The surface this nanobody covers on a Neisseriales phage tail assembly protein has two main parts: a largely polar loop, and a helical stretch with exposed aromatic side chains that runs into a second loop.

Target sequence: MSEVRIQLSVPIKAHGEEITELVLRKPSPDEAKTIGVLPYRMNDYSSIPDINISAACRYVSLCAGIPPSSVDQMDIADLNTACWAVTGFFWQRGSQT

Starting nanobody: QVQLQESGGGLVQPGGSLRLSCAASGSIDDNYPFGWYRQPPGKQREWVATILGSVFLKYADSVKGRFAISRDNAKNTVYLQMNDLKPEDTAVYYCNAFRLGRHSWGQGTQVTVSS

Here is the predicted structure of the unmutated complex.
Amino acid sequence: MSEVRIQLSVPIKAHGEEITELVLRKPSPDEAKTIGVLPYRMNDYSSIPDINISAACRYVSLCAGIPPSSVDQMDIADLNTACWAVTGFFWQRGSQT
Amino acid sequence: QVQLQESGGGLVQPGGSLRLSCAASGSIDDNYPFGWYRQPPGKQREWVATILGSVFLKYADSVKGRFAISRDNAKNTVYLQMNDLKPEDTAVYYCNAFRLGRHSWGQGTQVTVSS
Repeated sequence: MSEVRIQLSVPIKAHGEEITELVLRKPSPDEAKTIGVLPYRMNDYSSIPDINISAACRYVSLCAGIPPSSVDQMDIADLNTACWAVTGFFWQRGSQT
Repeated sequence: QVQLQESGGGLVQPGGSLRLSCAASGSIDDNYPFGWYRQPPGKQREWVATILGSVFLKYADSVKGRFAISRDNAKNTVYLQMNDLKPEDTAVYYCNAFRLGRHSWGQGTQVTVSS
């Protein structure tokens, strides 16, 4: 599955419309190069990578096709879910099916 | 939310080998970071190994070169191959999956390394 759908706990406004579901697609290599940083970093004390929240939020905006001002409207728990979703795309290899 | 069950623990002599398995209750994919942790007697749980996707592996210094983490998504299973075991490797071993901000832990499997 190349998309992640997130039901928002509060509506947000994007492109003049109210939305209640965020649809996140996988970023392209060109888009990742434009942002210029990964949304995560490996560490040496746990199996959970460290999130770069600033970068992850930029990936959320890009991958959902919404402006940064719309991301700023999100409930923080929804944003947390979205940040982890966009981060997970970086570990998802292409088709092996 | 995935449910995890460890197996493969037991009693082994120093220098021996064991392979731990962590069976997942549903399909797993490369979006699941997995880790192995252990809790030695009287000590806090400590990180042992990480597999991130299929290509990024990391180990605690104390186990580098002796332990190997792997995953087989077709079998919904993560493994920890433990070689050249030492008494200080004695612990309850736990697997952990992390997805979308949530942890899933297994119940643990006892490994005892003793003469």

Numbering is sequential along each chain rather than following an antibody scheme. All structures and binding changes here come from computation, not from the lab.

At the start, the binder's framework residues Y37 and W47 lie against the target's D44 to S47 loop. In the binder's CDR1, N31 meets target Q92 and P33 meets target W91. CDR2 reaches target M42, P49 and W91 through L52, while CDR3 rests F98 and L100 on target W84. Each mutant is made from the best design so far, the incumbent, and compared with it. Substitutions are always in the binder.

## Arginine at 33

Problem: Is P33->R predicted to be beneficial, detrimental or neutral?

Solution: Detrimental. The binder's P33 packs against target W91, whereas the arginine mutant has no reliable pose. A long, charged side chain may be a poor substitute for a compact nonpolar ring here.

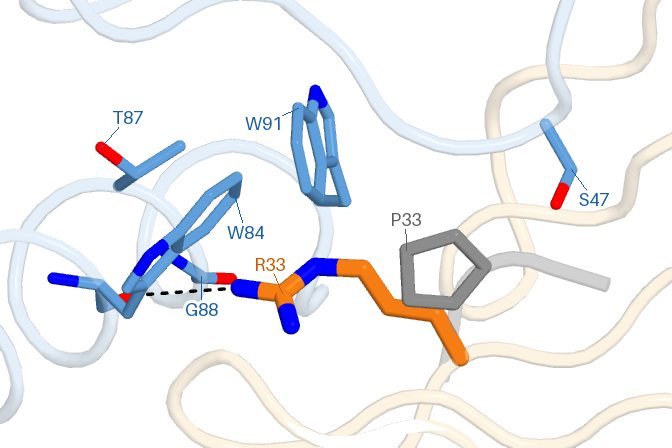
P33->R near target W84, G88 and W91, with the old side chain gray, the new one orange and target residues blue. Only one of the repeated predictions is pictured each time, with dashes for its possible hydrogen bonds; the description keeps to bonds found in a majority of the models.

## Two glycines

Problem: Is binding expected to fall with G35->T and G101->N?

Solution: Yes, predicted binding falls sharply. The binder's G35 grazes target S47, and its G101 in CDR3 grazes target W84. The mutant cannot be placed with confidence, and neither substitution can be singled out as the cause.

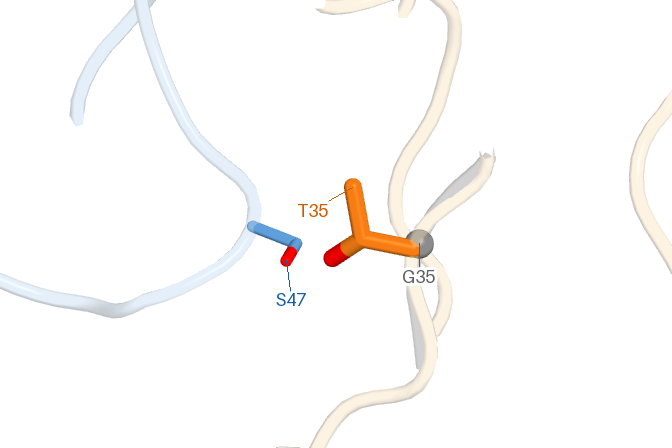
G35->T beside target S47, with the mutant laid onto the incumbent's pose.

## Valine and tryptophan

Problem: Is G35->V with F56->W a neutral change in the model?

Solution: Yes, roughly neutral. The binder's F56 only brushes target M42, while W56 packs on target M42, S47, I48 and P49. V35 makes little contact. The pose shifts, and the binder's W47 loses target D44 and Y45, so gains and losses may cancel. The starting design stays.

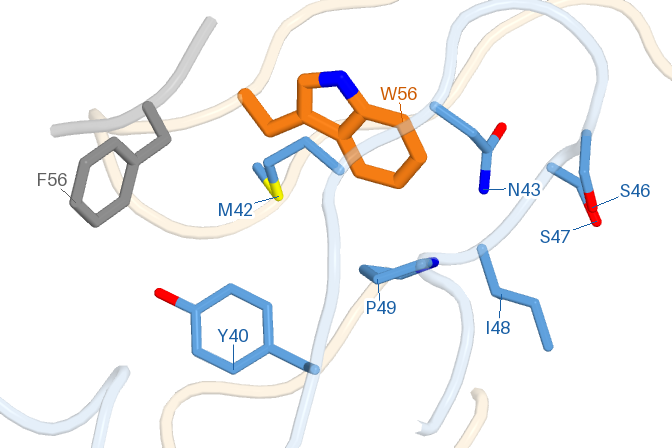
F56->W among target M42, S47, I48 and P49.

## Tyrosine at 56

Problem: Does F56->Y give a better predicted binder than the incumbent?

Solution: Yes, a better one. CDR2 position 56 goes from skimming target M42 to packing on target W91, and the binder's L52 gains target Y40. Tyrosine keeps the aromatic ring and adds a polar tip, which may favor this placement. The mutant becomes the incumbent.

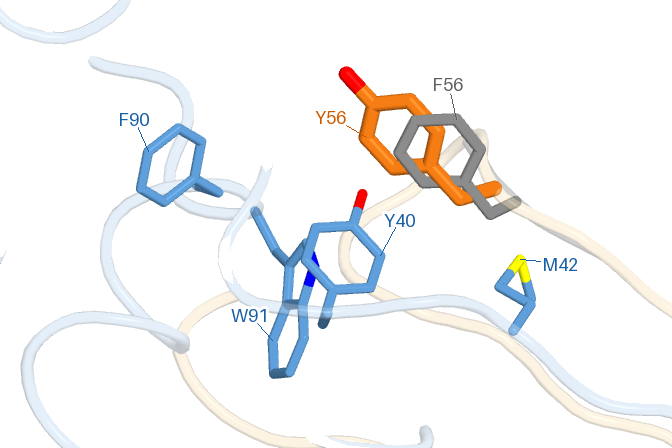
F56->Y near target Y40, M42 and W91.

## Valine at 57

Problem: Which describes L57->V in the prediction: beneficial, detrimental or neutral?

Solution: Neutral. Leucine and valine at this CDR2 position both make only glancing contact with target M42, so shortening the side chain probably costs little. L57 is retained.

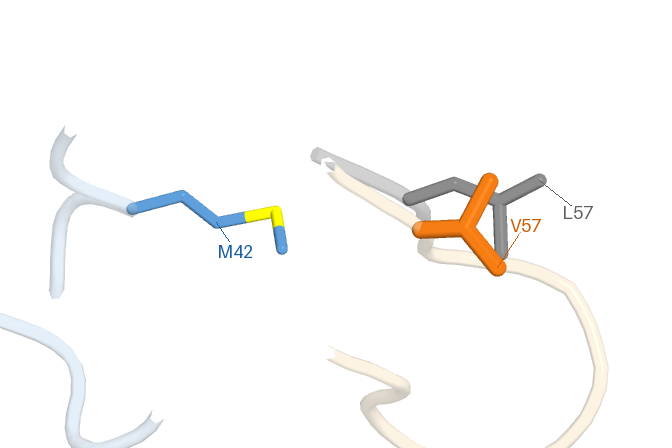
L57->V beside target M42.

## Aspartate at 55

Problem: Does V55->D cost any predicted binding?

Solution: No, predicted binding improves. The binder's V55 hardly reaches target R93, but D55 forms a salt bridge with it. Giving that positive charge a negative partner is the likely benefit, and the binder's N31 also picks up target G88. D55 joins Y56 in the incumbent.

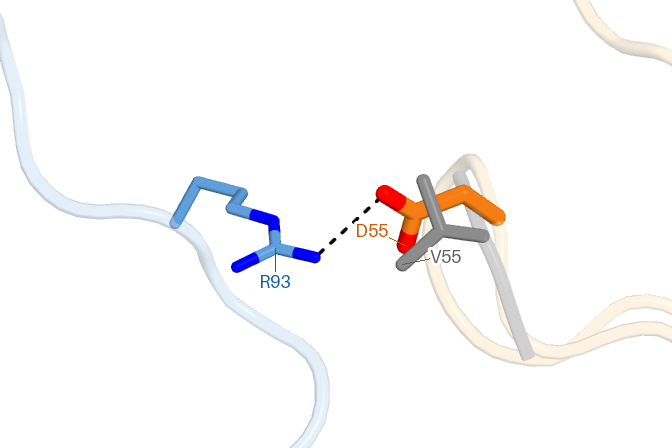
V55->D beside target R93.

## Glutamate at 52

Problem: Does L52->E leave computed binding unchanged?

Solution: No, it is strongly detrimental. The binder's L52 packs among target Y40, M42, P49 and W91. Glutamate keeps M42 and hydrogen bonds to Y40 and W91, but gives up the rest of that packing, and CDR1 contacts rearrange. The new bonds probably cannot repay the cost of putting a charge in a hydrophobic patch.

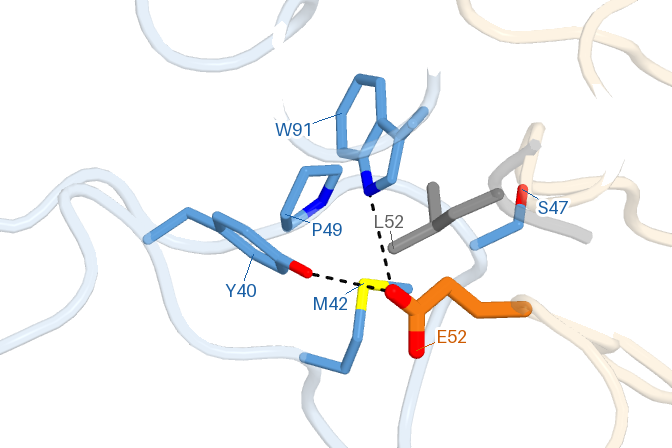
L52->E among target Y40, M42, P49 and W91.

## Phenylalanine at 30

Problem: Is the D30->F mutant expected to outperform the incumbent?

Solution: No, it is predicted to be much poorer. In the incumbent, CDR1's D30 packs on target Q92, but F30 finds no lasting contact. The binder's N31, T50 and L52 also lose target G88, M42 and Y40, respectively. This polar edge seems to offer little to a hydrophobic ring.

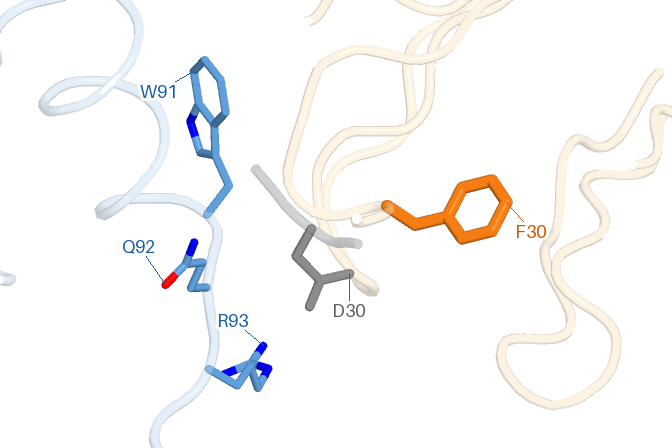
D30->F near target W91, Q92 and R93.

## Neighbors in CDR2

Problem: Does the model rate L52->P with G53->E as helpful, harmful or neutral?

Solution: Very harmful. The binder's L52 sits in the hydrophobic patch and its G53 lightly touches target W91, while the mutant's placement is uncertain. Proline restricts the backbone and glutamate adds bulk and charge, so either could disturb the loop.

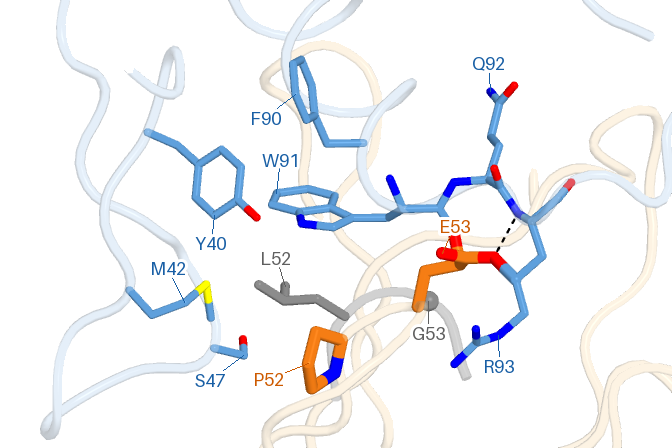
L52->P and G53->E near target Y40, M42, W91 and R93.

## Lysine at 101

Problem: Does predicted binding suffer with G101->K?

Solution: Yes, severely. The binder's G101 scarcely contacts target W84, yet the lysine mutant yields no trustworthy pose. The contacts do not explain this, though CDR3 may need glycine's small size or backbone freedom.

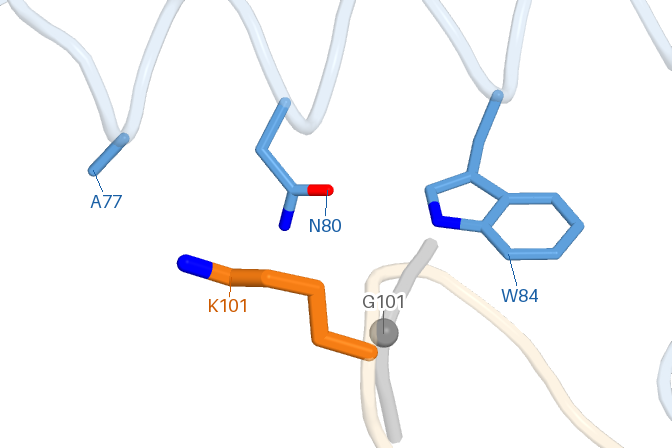
G101->K near target A77, N80 and W84, with the mutant laid onto the incumbent's pose.

## Tryptophan at 52

Problem: Is L52->W neutral for modelled binding?

Solution: No, it is highly detrimental. Leucine fits among target Y40, M42, P49 and W91, but with tryptophan no dependable pose emerges. Both are hydrophobic, which suggests that size and shape matter here too.

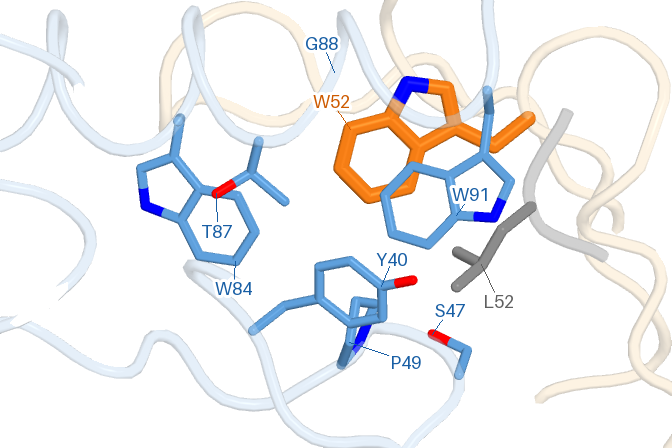
L52->W near target Y40, P49, W84 and W91.

## Serine and tryptophan

Problem: Do G35->S and L100->W make a stronger predicted binder?

Solution: No, a far weaker one. The binder's G35 brushes target S47, and its L100 packs on target W84 and A85. The mutant's pose is unresolved. Tryptophan could crowd the helix, but its effect cannot be separated from serine's.

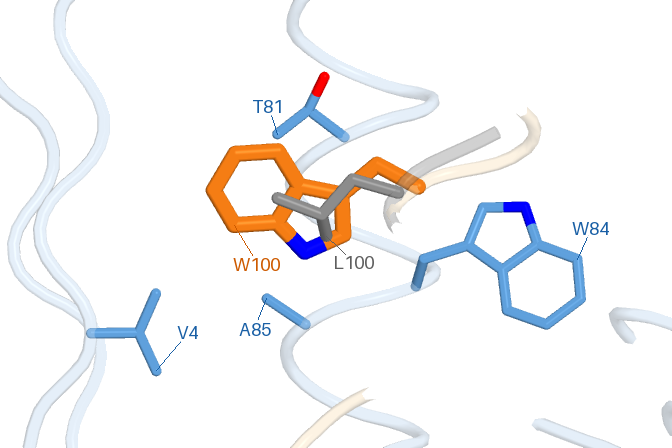
L100->W near target T81, W84 and A85.

## Leucine and isoleucine

Problem: Is D30->L with F98->I computed to be beneficial, detrimental or neutral?

Solution: Detrimental, by a wide margin. L30 lacks D30's steady contact with target Q92. In CDR3, F98 spans target I48 and W84, while I98 holds only I48. New contacts, including a hydrogen bond from binder N96 to target S47, apparently do not compensate. Either substitution could be responsible.

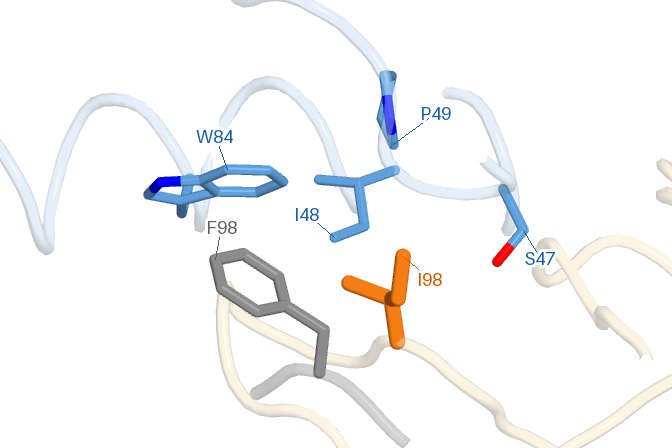
F98->I near target I48, P49 and W84.

## Leucine and methionine

Problem: Is predicted binding lost with D30->L and F98->M?

Solution: Yes, it declines steeply. L30 again has no stable partner, although the binder's Y32 now hydrogen bonds to target Q92. M98 keeps target W84 and trades I48 for P49. Since D30->F alone does comparable harm, losing the aspartate is a plausible cause, but position 98 may contribute.

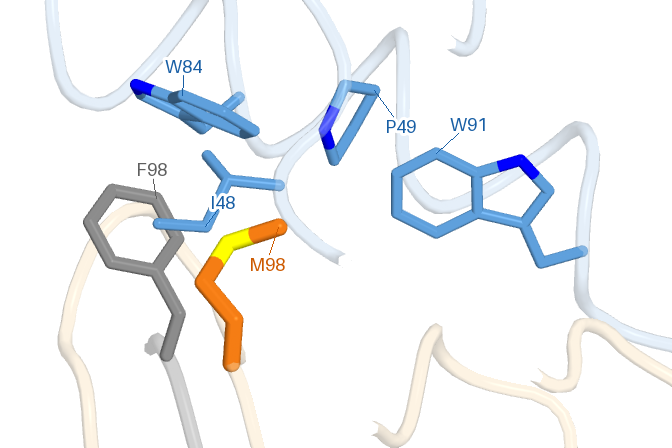
F98->M near target I48, P49 and W84.

## Two isoleucines

Problem: Is P33->I with G35->I predicted to be neutral?

Solution: No, it is beneficial. I33 keeps proline's packing on target W91 but not on P49, and I35 packs on target S47, which glycine only grazes. Binder D30 gains a backbone hydrogen bond to target Q92, and binder N31 and T50 bond to the backbones of target A85 and S47, though binder Y37 loses its bond to the S47 backbone. The pair may seat CDR1 more snugly, but neither is tested alone. Both enter the incumbent.

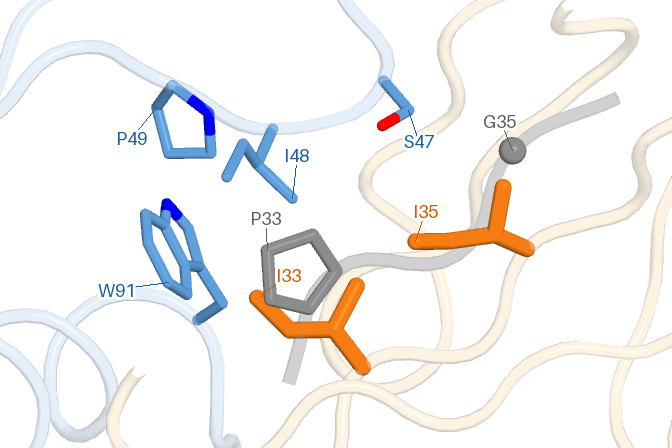
P33->I and G35->I near target S47, I48, P49 and W91.

## Tyrosine at 98

Problem: Is the F98->Y mutant a better binder in the model?

Solution: No, it is predicted to be poorer. Both rings pack on target I48 and W84. The binder's Y56 gains target R93, but its N31 loses the hydrogen bond to target A85. The added hydroxyl may sit badly between two hydrophobic side chains.

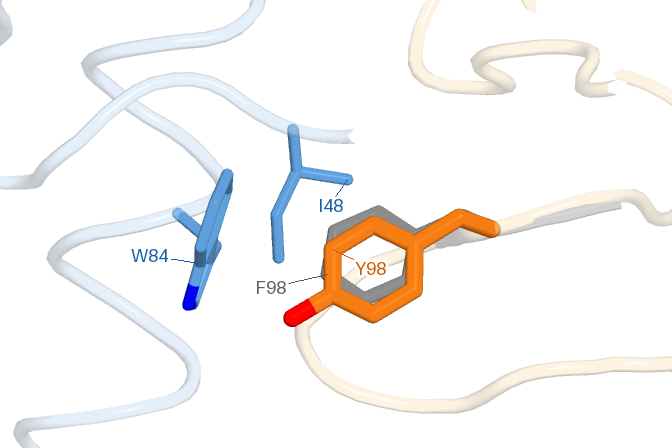
F98->Y beside target I48 and W84.

## Aspartate at 101

Problem: Is G101->D expected to help, hurt or make no difference?

Solution: It hurts predicted binding. In place of glycine's faint contact with target W84, aspartate hydrogen bonds to target T81, while the bond from binder N31 to target A85 disappears. As with lysine, a side chain here may disturb how the loops sit.

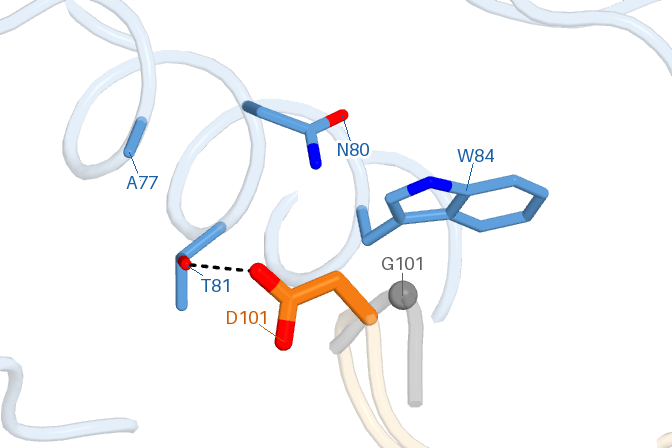
G101->D near target N80, T81 and W84.

## What this target wants

The best design carries P33->I, G35->I, V55->D and F56->Y. It is predicted to bind far better than the start, with a confidently modelled interface.

Final nanobody: QVQLQESGGGLVQPGGSLRLSCAASGSIDDNYIFIWYRQPPGKQREWVATILGSDYLKYADSVKGRFAISRDNAKNTVYLQMNDLKPEDTAVYYCNAFRLGRHSWGQGTQVTVSS

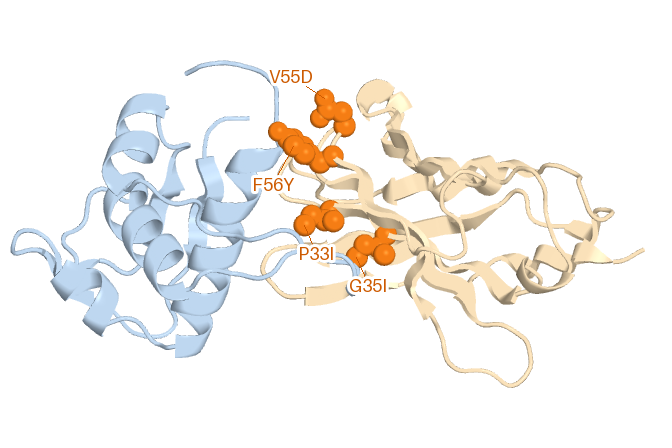
The final complex, with the target pale blue, the binder pale orange and the side chains that differ from the start as orange spheres.

The predictions favor well-fitted hydrophobic packing around target W91: leucine at binder position 52, tyrosine at 56, and isoleucine at 33 paired with isoleucine at 35, which meets target S47. On the helix, they favor keeping the binder's F98 against target I48 and W84, L100 against T81 and A85, and glycine at 101.

Polar groups do best with a matching partner, as with binder D55 at target R93 and binder D30 at target Q92. The binder's Y37, W47, T50 and K58 hold the target's N43 to S47 loop, and N31 bonds to the target's A85 backbone, though none of these five is varied.

The predictions argue against charge at binder positions 33, 52 and 101, tryptophan at 52, hydrophobic replacements at 30, and a hydroxyl at 98. A new hydrogen bond is not enough on its own: E52 and D101 both make at least one, and both lower predicted binding.